Shaping a nanobody against a flavin oxidoreductase

How can one binding surface suit charged side chains, nonpolar rings and exposed backbone all at once? This site on a flavin oxidoreductase from the Terrabacteria group presents each of them, and a nanobody has to replace the water around them with something chemically acceptable.

Target sequence: MDEAALDVRELRNCFGRFATGVTVVTCAHEQGKHGFTANSFTSVSLDPPLVLVSVDRRTRALPFLKDNHFTINMLKEEQRSVAMHFAGKPETNPPFEWEGTRVKNSLAYIECEPWAEYDGGDHVLIVGKVKKFDYHDGVPLGFYSGNFSKVEPL

Starting nanobody: QVQLVESGGGMVQPGGSLRLSCAASGFTFSYYDMHWVRRAPGKGPEWVSTISYDGSSTSYADSVEGRFTISRDNAKNTLYLQMNSLKPEDTALYYCAKESLSTTIGMMAYWGQGTQVTVSS

Folding the sequences together gives this model.
Amino acid sequence: MDEAALDVRELRNCFGRFATGVTVVTCAHEQGKHGFTANSFTSVSLDPPLVLVSVDRRTRALPFLKDNHFTINMLKEEQRSVAMHFAGKPETNPPFEWEGTRVKNSLAYIECEPWAEYDGGDHVLIVGKVKKFDYHDGVPLGFYSGNFSKVEPL
Amino acid sequence: QVQLVESGGGMVQPGGSLRLSCAASGFTFSYYDMHWVRRAPGKGPEWVSTISYDGSSTSYADSVEGRFTISRDNAKNTLYLQMNSLKPEDTALYYCAKESLSTTIGMMAYWGQGTQVTVSS
């Protein structure tokens, strides 16, 4: 019924039926580097070349995405520990190496300058203009129903 | 209004066991994934374990897998961590943490005050 509040737990479960890849969005500023794990990546446009991520307003890196170049790192299946590290589940020894703002050995990289931001309720839609990209052979890390998962070709 | 109160810490010899509890109030406990995080002296936070909102899925840091068991009782709004085969390296302040209901992966919004675990002979 329209008069009843939506069950947001069930709505999140519904969203989880949409399988995605996994990214880590990274940036650098005067005091260091930040990153966070996201599965909200969307390609937007080829002309101009634009991409989007939806970022929770509580994300510590959010203020830096607005003013700094940032990198979208698409993760490989063997990089689950990297995804967990940047999802607030750090281990004592970081499971990755930096290469500038890149997470070394990722499946793909999209280096962006800030283009625009839009209100997304409890999230901000961050649009980046692509300045540089690379991609490599490998098997992506998937995310489905709240879990990291394998992705296999049909 | 979110409150997370950890208990069950203490001093124990290597090889011993402890069971931590976290009493939750001020939110609908069964809606949220819950976590244990620890902070050893002079170190930053280290994730220990996660349990899904309905208890159907658990995961553990490599350093504790096989020794620690996370569980929850949604009827009692309580999170647990059973710690067996404790090592001196497990000495830390242990926090329970509530994940936000967010489409961004891994948003931990609230932490308790922690309970101290000390493992020494």

Numbering runs sequentially along each chain and follows no antibody scheme. The structures are modelled, and every statement about binding is a prediction drawn from them, not a measurement.

At the start, the nanobody's CDR3 loop reaches from the target's R12 and F15 to its D56, H123 and F143. CDR1 and CDR2 meet the target's R9, while framework residue W47 lies against its M84 and K89. Each trial mutates the best design so far and is compared with it. All mutations are in the binder.

Problem 1. The first trial changes T to V at position 103 and T to N at position 104, both in CDR3. Both threonines hydrogen bond to the target's H123. T103 also rests on the target's F15, and T104 touches its D56 and bonds to that residue's backbone. What happens?

Solution. The pair is predicted to bind better and is carried forward. V103 lies against the target's F15 and H123. N104 touches the target's A38 and hydrogen bonds to the backbone of N39, S40 and S54, as well as the S40 side chain. The longer amide probably reaches polar groups that threonine cannot, though neither mutation is tested alone. Elsewhere, the binder's E99 gains a salt bridge to the target's K89.

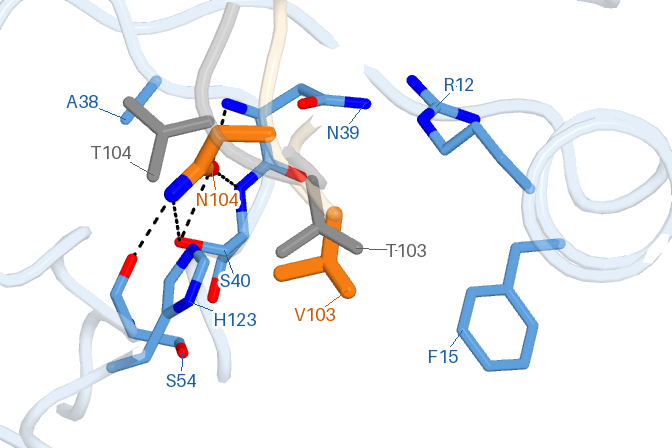
T to V at position 103 and T to N at position 104, with old side chains gray, new ones orange, and target residues including F15, S40 and H123 blue. Only one of the repeated predictions is pictured each time, with dashes for its possible hydrogen bonds; the description keeps to bonds found in a majority of the models.

Problem 2. The binder's S102 hydrogen bonds to the target's H123 and, through its own backbone, to R12. What does S to R at position 102 do?

Solution. Predicted binding is essentially unchanged, so serine stays. Arginine keeps the backbone bond and forms a salt bridge with the target's D56, but loses the bond to H123. Gain and loss may cancel.

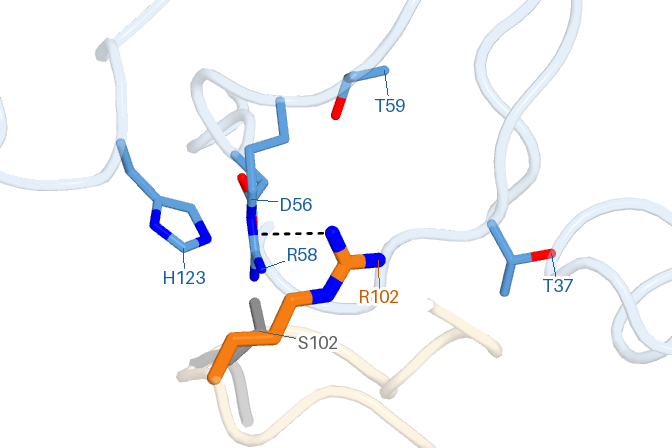
S to R at position 102, with target residues D56, R58 and H123.

Problem 3. Consider V to Y at position 103 with N to L at position 104. The valine contacts the target's F15 and H123, and the asparagine bonds to the backbone around its S40. How does this pair fare?

Solution. It is predicted to bind far more weakly and is dropped. No reliable bound arrangement emerges. Leucine cannot make the amide's hydrogen bonds and tyrosine may be too large, so either could be responsible.

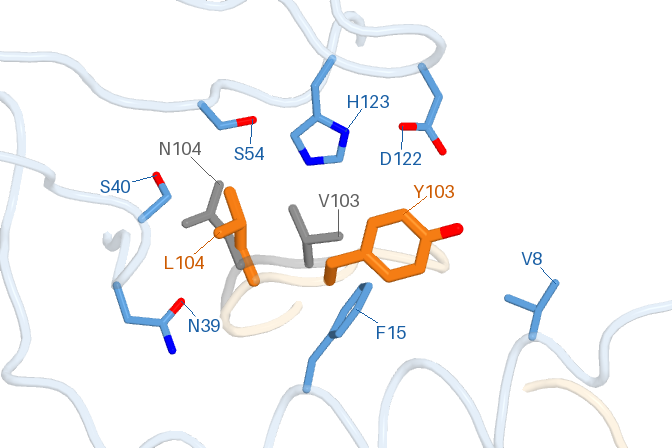
V to Y at position 103 and N to L at position 104, with target residues F15, S40 and H123.

Problem 4. This trial makes S to E at position 100 and S to Y at position 102. S100 only grazes the target's R58, while S102 bonds to its R12 and H123. What would you expect?

Solution. The variant is predicted to bind much worse, and both serines remain. Its placement is too uncertain for contacts to explain the result.

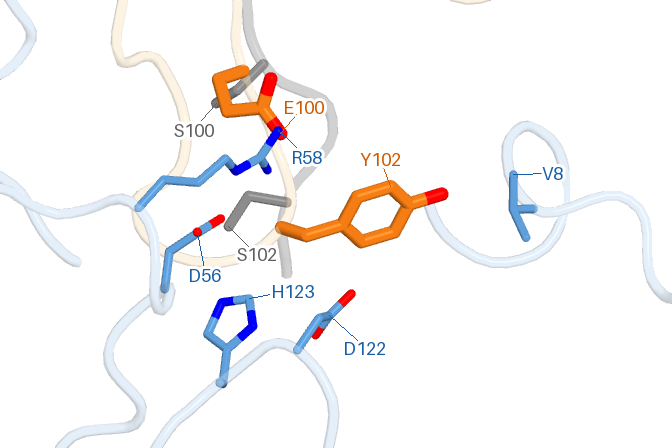
S to E at position 100 and S to Y at position 102, overlaid on the earlier design's pose beside target residues D56, R58 and H123.

Problem 5. The binder's I105 sits among the target's V22, T37, N39, F143 and F148. What follows from I to F at position 105?

Solution. Isoleucine is retained, because the variant is predicted to bind far more weakly. Phenylalanine reaches most of the same residues but trades the target's V22 for A38. The nanobody shifts, and its E99 loses the salt bridge to the target's K89. This hollow seems to fit a branched chain better than a broad, rigid ring.

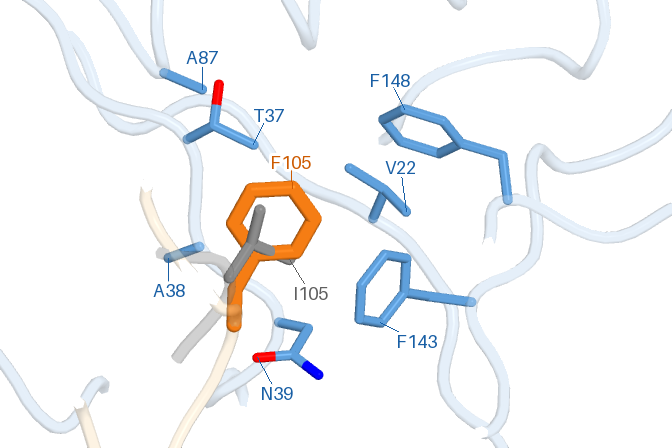
I to F at position 105, with target residues V22, F143 and F148.

Problem 6. In CDR1, Y31 lies against the target's V8 and R9 and hydrogen bonds to its D7. In CDR3, E99 pairs with the target's K89. What about Y to W at position 31 with E to R at position 99?

Solution. This combination is predicted to bind far worse, finds no dependable placement and is discarded. Arginine would bring a positive charge toward lysine, and tryptophan lacks tyrosine's hydroxyl. Both are plausible costs.

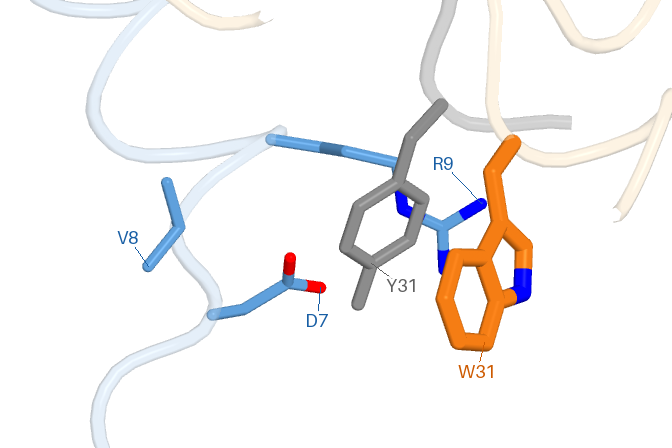
Y to W at position 31, with target residues D7, V8 and R9.

Problem 7. Next come S to G at position 102 and N to E at position 104. The serine bonds to the target's R12 and H123, the asparagine to its N39, S40 and S54. How does the prediction respond?

Solution. The design is predicted to bind much more weakly and is set aside, with no trustworthy contacts to inspect. Glutamate's side chain cannot donate hydrogen bonds as an amide does, and glycine may loosen the loop.

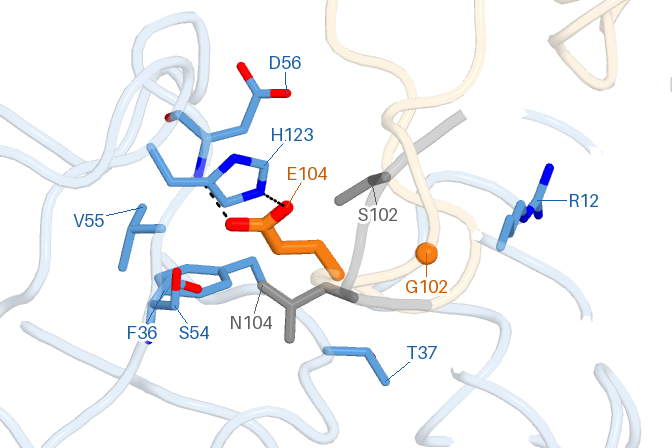
S to G at position 102 and N to E at position 104, with target residues R12, S54 and H123.

Problem 8. Take H to W at position 35, in CDR1, with N to P at position 104. H35 touches the target's K89, and N104 bonds to the backbone around its S40. What is the result?

Solution. Neither is kept, as the pair is predicted to bind far worse and cannot be placed with confidence. Proline removes the amide and restricts the backbone, while tryptophan might crowd its neighbours.

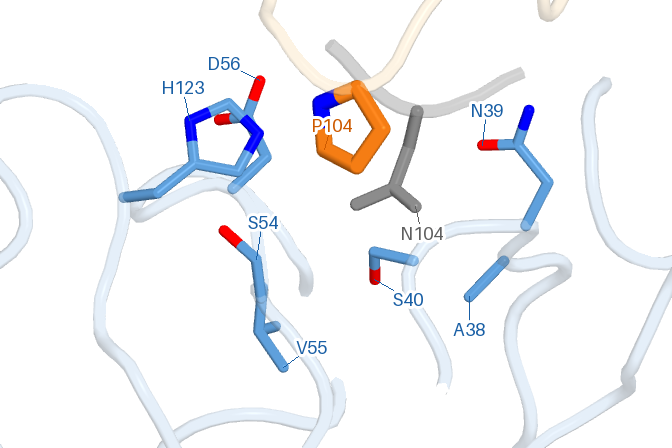
N to P at position 104, with target residues N39, S40 and S54.

Problem 9. The binder's L101 lies along a target helix, against V8, R9 and R12. What does L to G at position 101 do?

Solution. With this mutation alone, the nanobody is predicted to bind far more weakly, so leucine stays. No convincing complex forms in the model. Lost nonpolar contact and a floppier loop are both likely contributors.

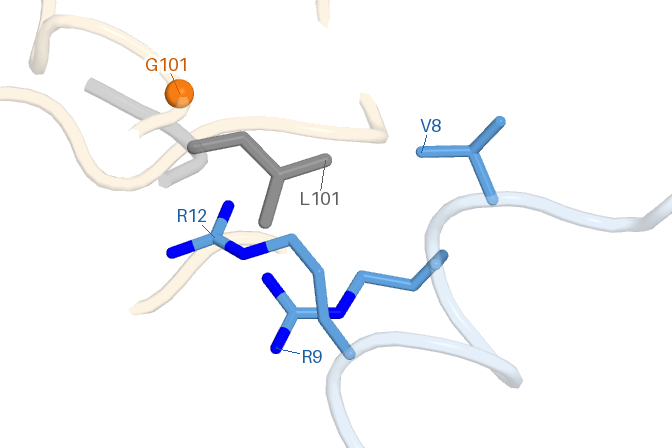
L to G at position 101, with target residues V8, R9 and R12.

Problem 10. Further along CDR3, M108 leans on the target's K89. How does M to I at position 108 compare?

Solution. It is predicted to bind more tightly and joins the best design so far. I108 still touches K89 and adds a hydrogen bond between its backbone and that of the target's A87. The branched, less flexible side chain may steady this stretch of loop.

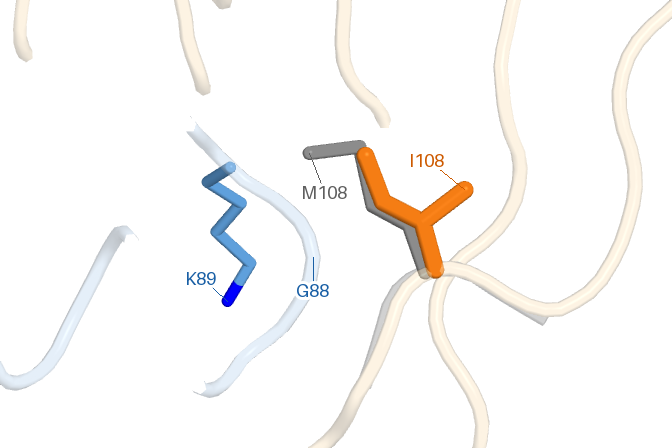
M to I at position 108, with target residues G88 and K89.

Problem 11. This trial combines S to T at position 102 with V to N at position 103. S102 bonds to the target's R12 and H123, and V103 rests on its F15 and H123. What is your guess?

Solution. The pair is predicted to bind worse and is not adopted. T102 adds a hydrogen bond to the target's D56 and N103 bonds to its H123, but the binder's N104 loses its bond to the target's N39 backbone. The new bonds may not repay that loss, or the cost of putting an amide against a nonpolar ring.

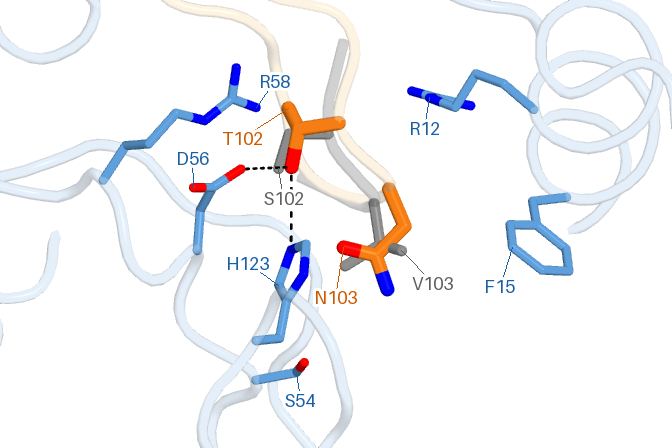
S to T at position 102 and V to N at position 103, with target residues F15, D56 and H123.

Problem 12. With the binder's L101 still against the target's V8, R9 and R12, what comes of L to K at position 101?

Solution. The lysine variant is predicted to bind far worse, has no reliable placement and is rejected. The target's arginines probably repel it. Together with the glycine result, this suggests a need for uncharged, nonpolar bulk here.

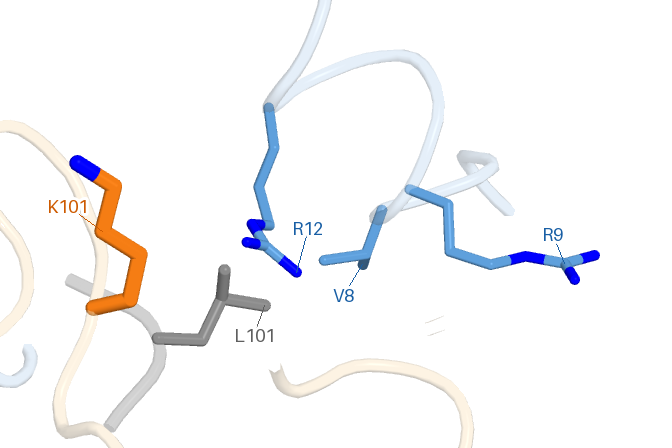
L to K at position 101, with target residues V8, R9 and R12.

Problem 13. The binder's H35 touches the target's K89, while S52 in CDR2 has no consistent partner. What happens with H to D at position 35 and S to K at position 52?

Solution. The design is predicted to bind more tightly, and both mutations are carried forward. D35 forms a salt bridge with the target's K89, and K52 reaches the backbone of its G146 with a hydrogen bond. The binder's N104 also gains a bond to the target's H123. Charge pairing and longer reach may both help, but their shares cannot be separated.

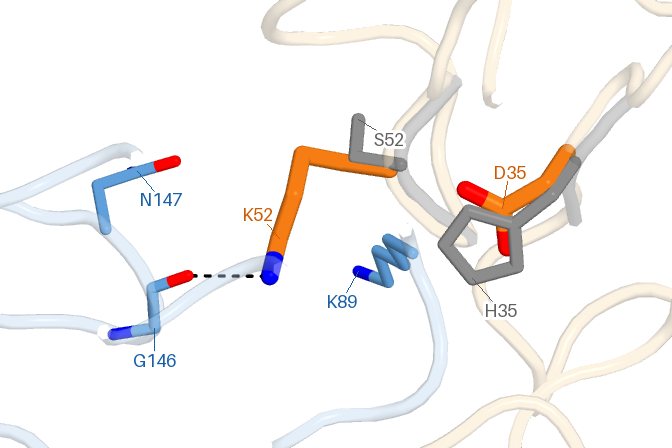
H to D at position 35 and S to K at position 52, with target residues K89, G146 and N147.

Problem 14. Now try V to Y at position 103 with I to D at position 108. The valine meets the target's F15 and H123, and the isoleucine its K89. Which way does it go?

Solution. This variant is predicted to bind much more weakly and is abandoned. D108 makes no lasting contact, despite the nearby lysine. Y103 touches the target's R12 and F15 but leaves H123, and the binder's N104 loses its bonds to the target's N39 and S40 backbone. The ring may be pushing its neighbour out of place, though aspartate could share the blame.

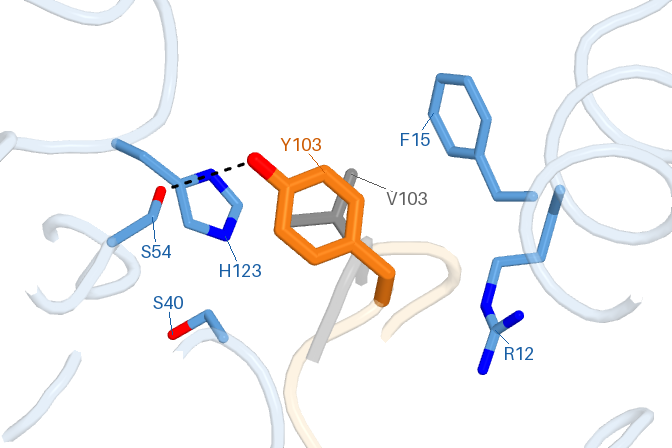
V to Y at position 103, with target residues R12, F15 and H123.

Problem 15. The binder's Y31 engages the target's D7, V8 and R9, and its E99 pairs with the target's K89. How do Y to W at position 31 and E to Y at position 99 fare?

Solution. The result is predicted to bind far worse, with no credible bound structure, and is not kept. Removing the salt bridge may matter, but both trials at position 99 also carry W31, so the cause remains unresolved.

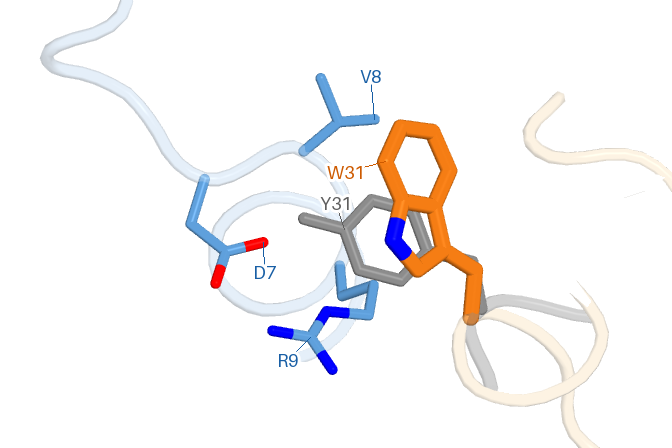
Y to W at position 31, with target residues D7, V8 and R9.

Problem 16. The binder's I108 rests against the target's K89. What does I to Y at position 108 bring?

Solution. With tyrosine the nanobody is predicted to bind more weakly, so isoleucine remains. The ring touches the target's G88 as well as K89, and these contacts do not explain the decline.

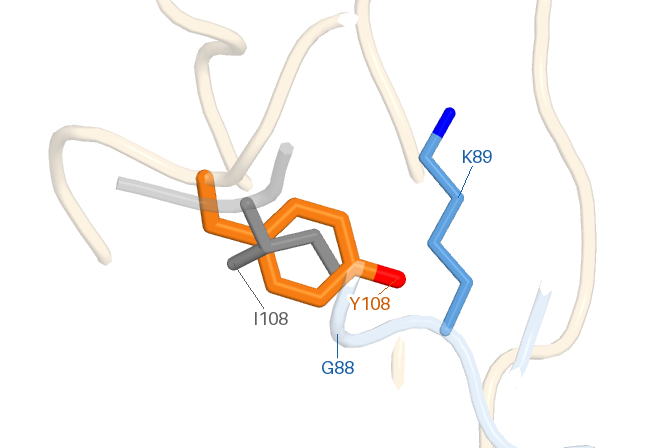
I to Y at position 108, with target residues G88 and K89.

The best design overall comes from trial 13. It carries D35, K52, V103, N104 and I108, has a confidently modelled interface, and is predicted to bind far better than the starting nanobody.

Final nanobody: QVQLVESGGGMVQPGGSLRLSCAASGFTFSYYDMDWVRRAPGKGPEWVSTIKYDGSSTSYADSVEGRFTISRDNAKNTLYLQMNSLKPEDTALYYCAKESLSVNIGMIAYWGQGTQVTVSS

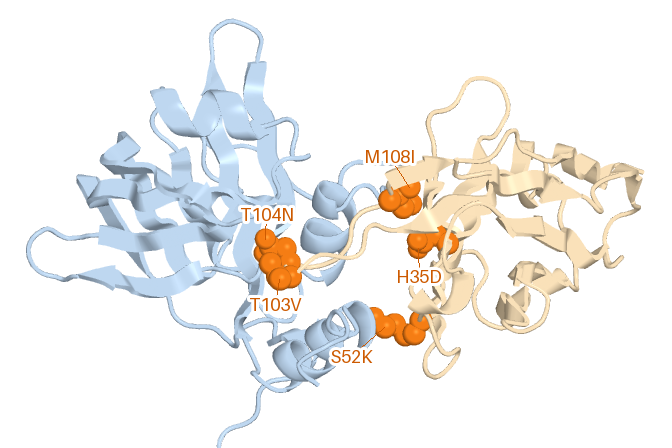
The final complex, with the target pale blue, the binder pale orange, and side chains that differ from the start as orange spheres.

For this target, the predictions favor an interface carried by binder positions 101 to 105. Leucine suits position 101, against the target's V8, R9 and R12. Serine suffices at 102, where arginine is also tolerated. The favored pair at 103 and 104 is a small nonpolar residue against the target's F15 and H123, followed by an amide that bonds to the backbone of its N39, S40 and S54. Isoleucine fits position 105, beside the target's F143 and F148.

Around this core, the favored design meets the target's K89 with acidic residues at 35 and 99, tryptophan at 47 and isoleucine at 108. It keeps tyrosines at 31 and 53 against the target's R9 and extends a lysine from 52 to the target's G146.

The predictions argue most directly against glycine or lysine at 101, phenylalanine at 105 and tyrosine at 108. On the less certain evidence of paired mutations, they also discourage a bulky or polar residue at 103, aspartate at 108, and giving up the binder's N104, Y31 or E99.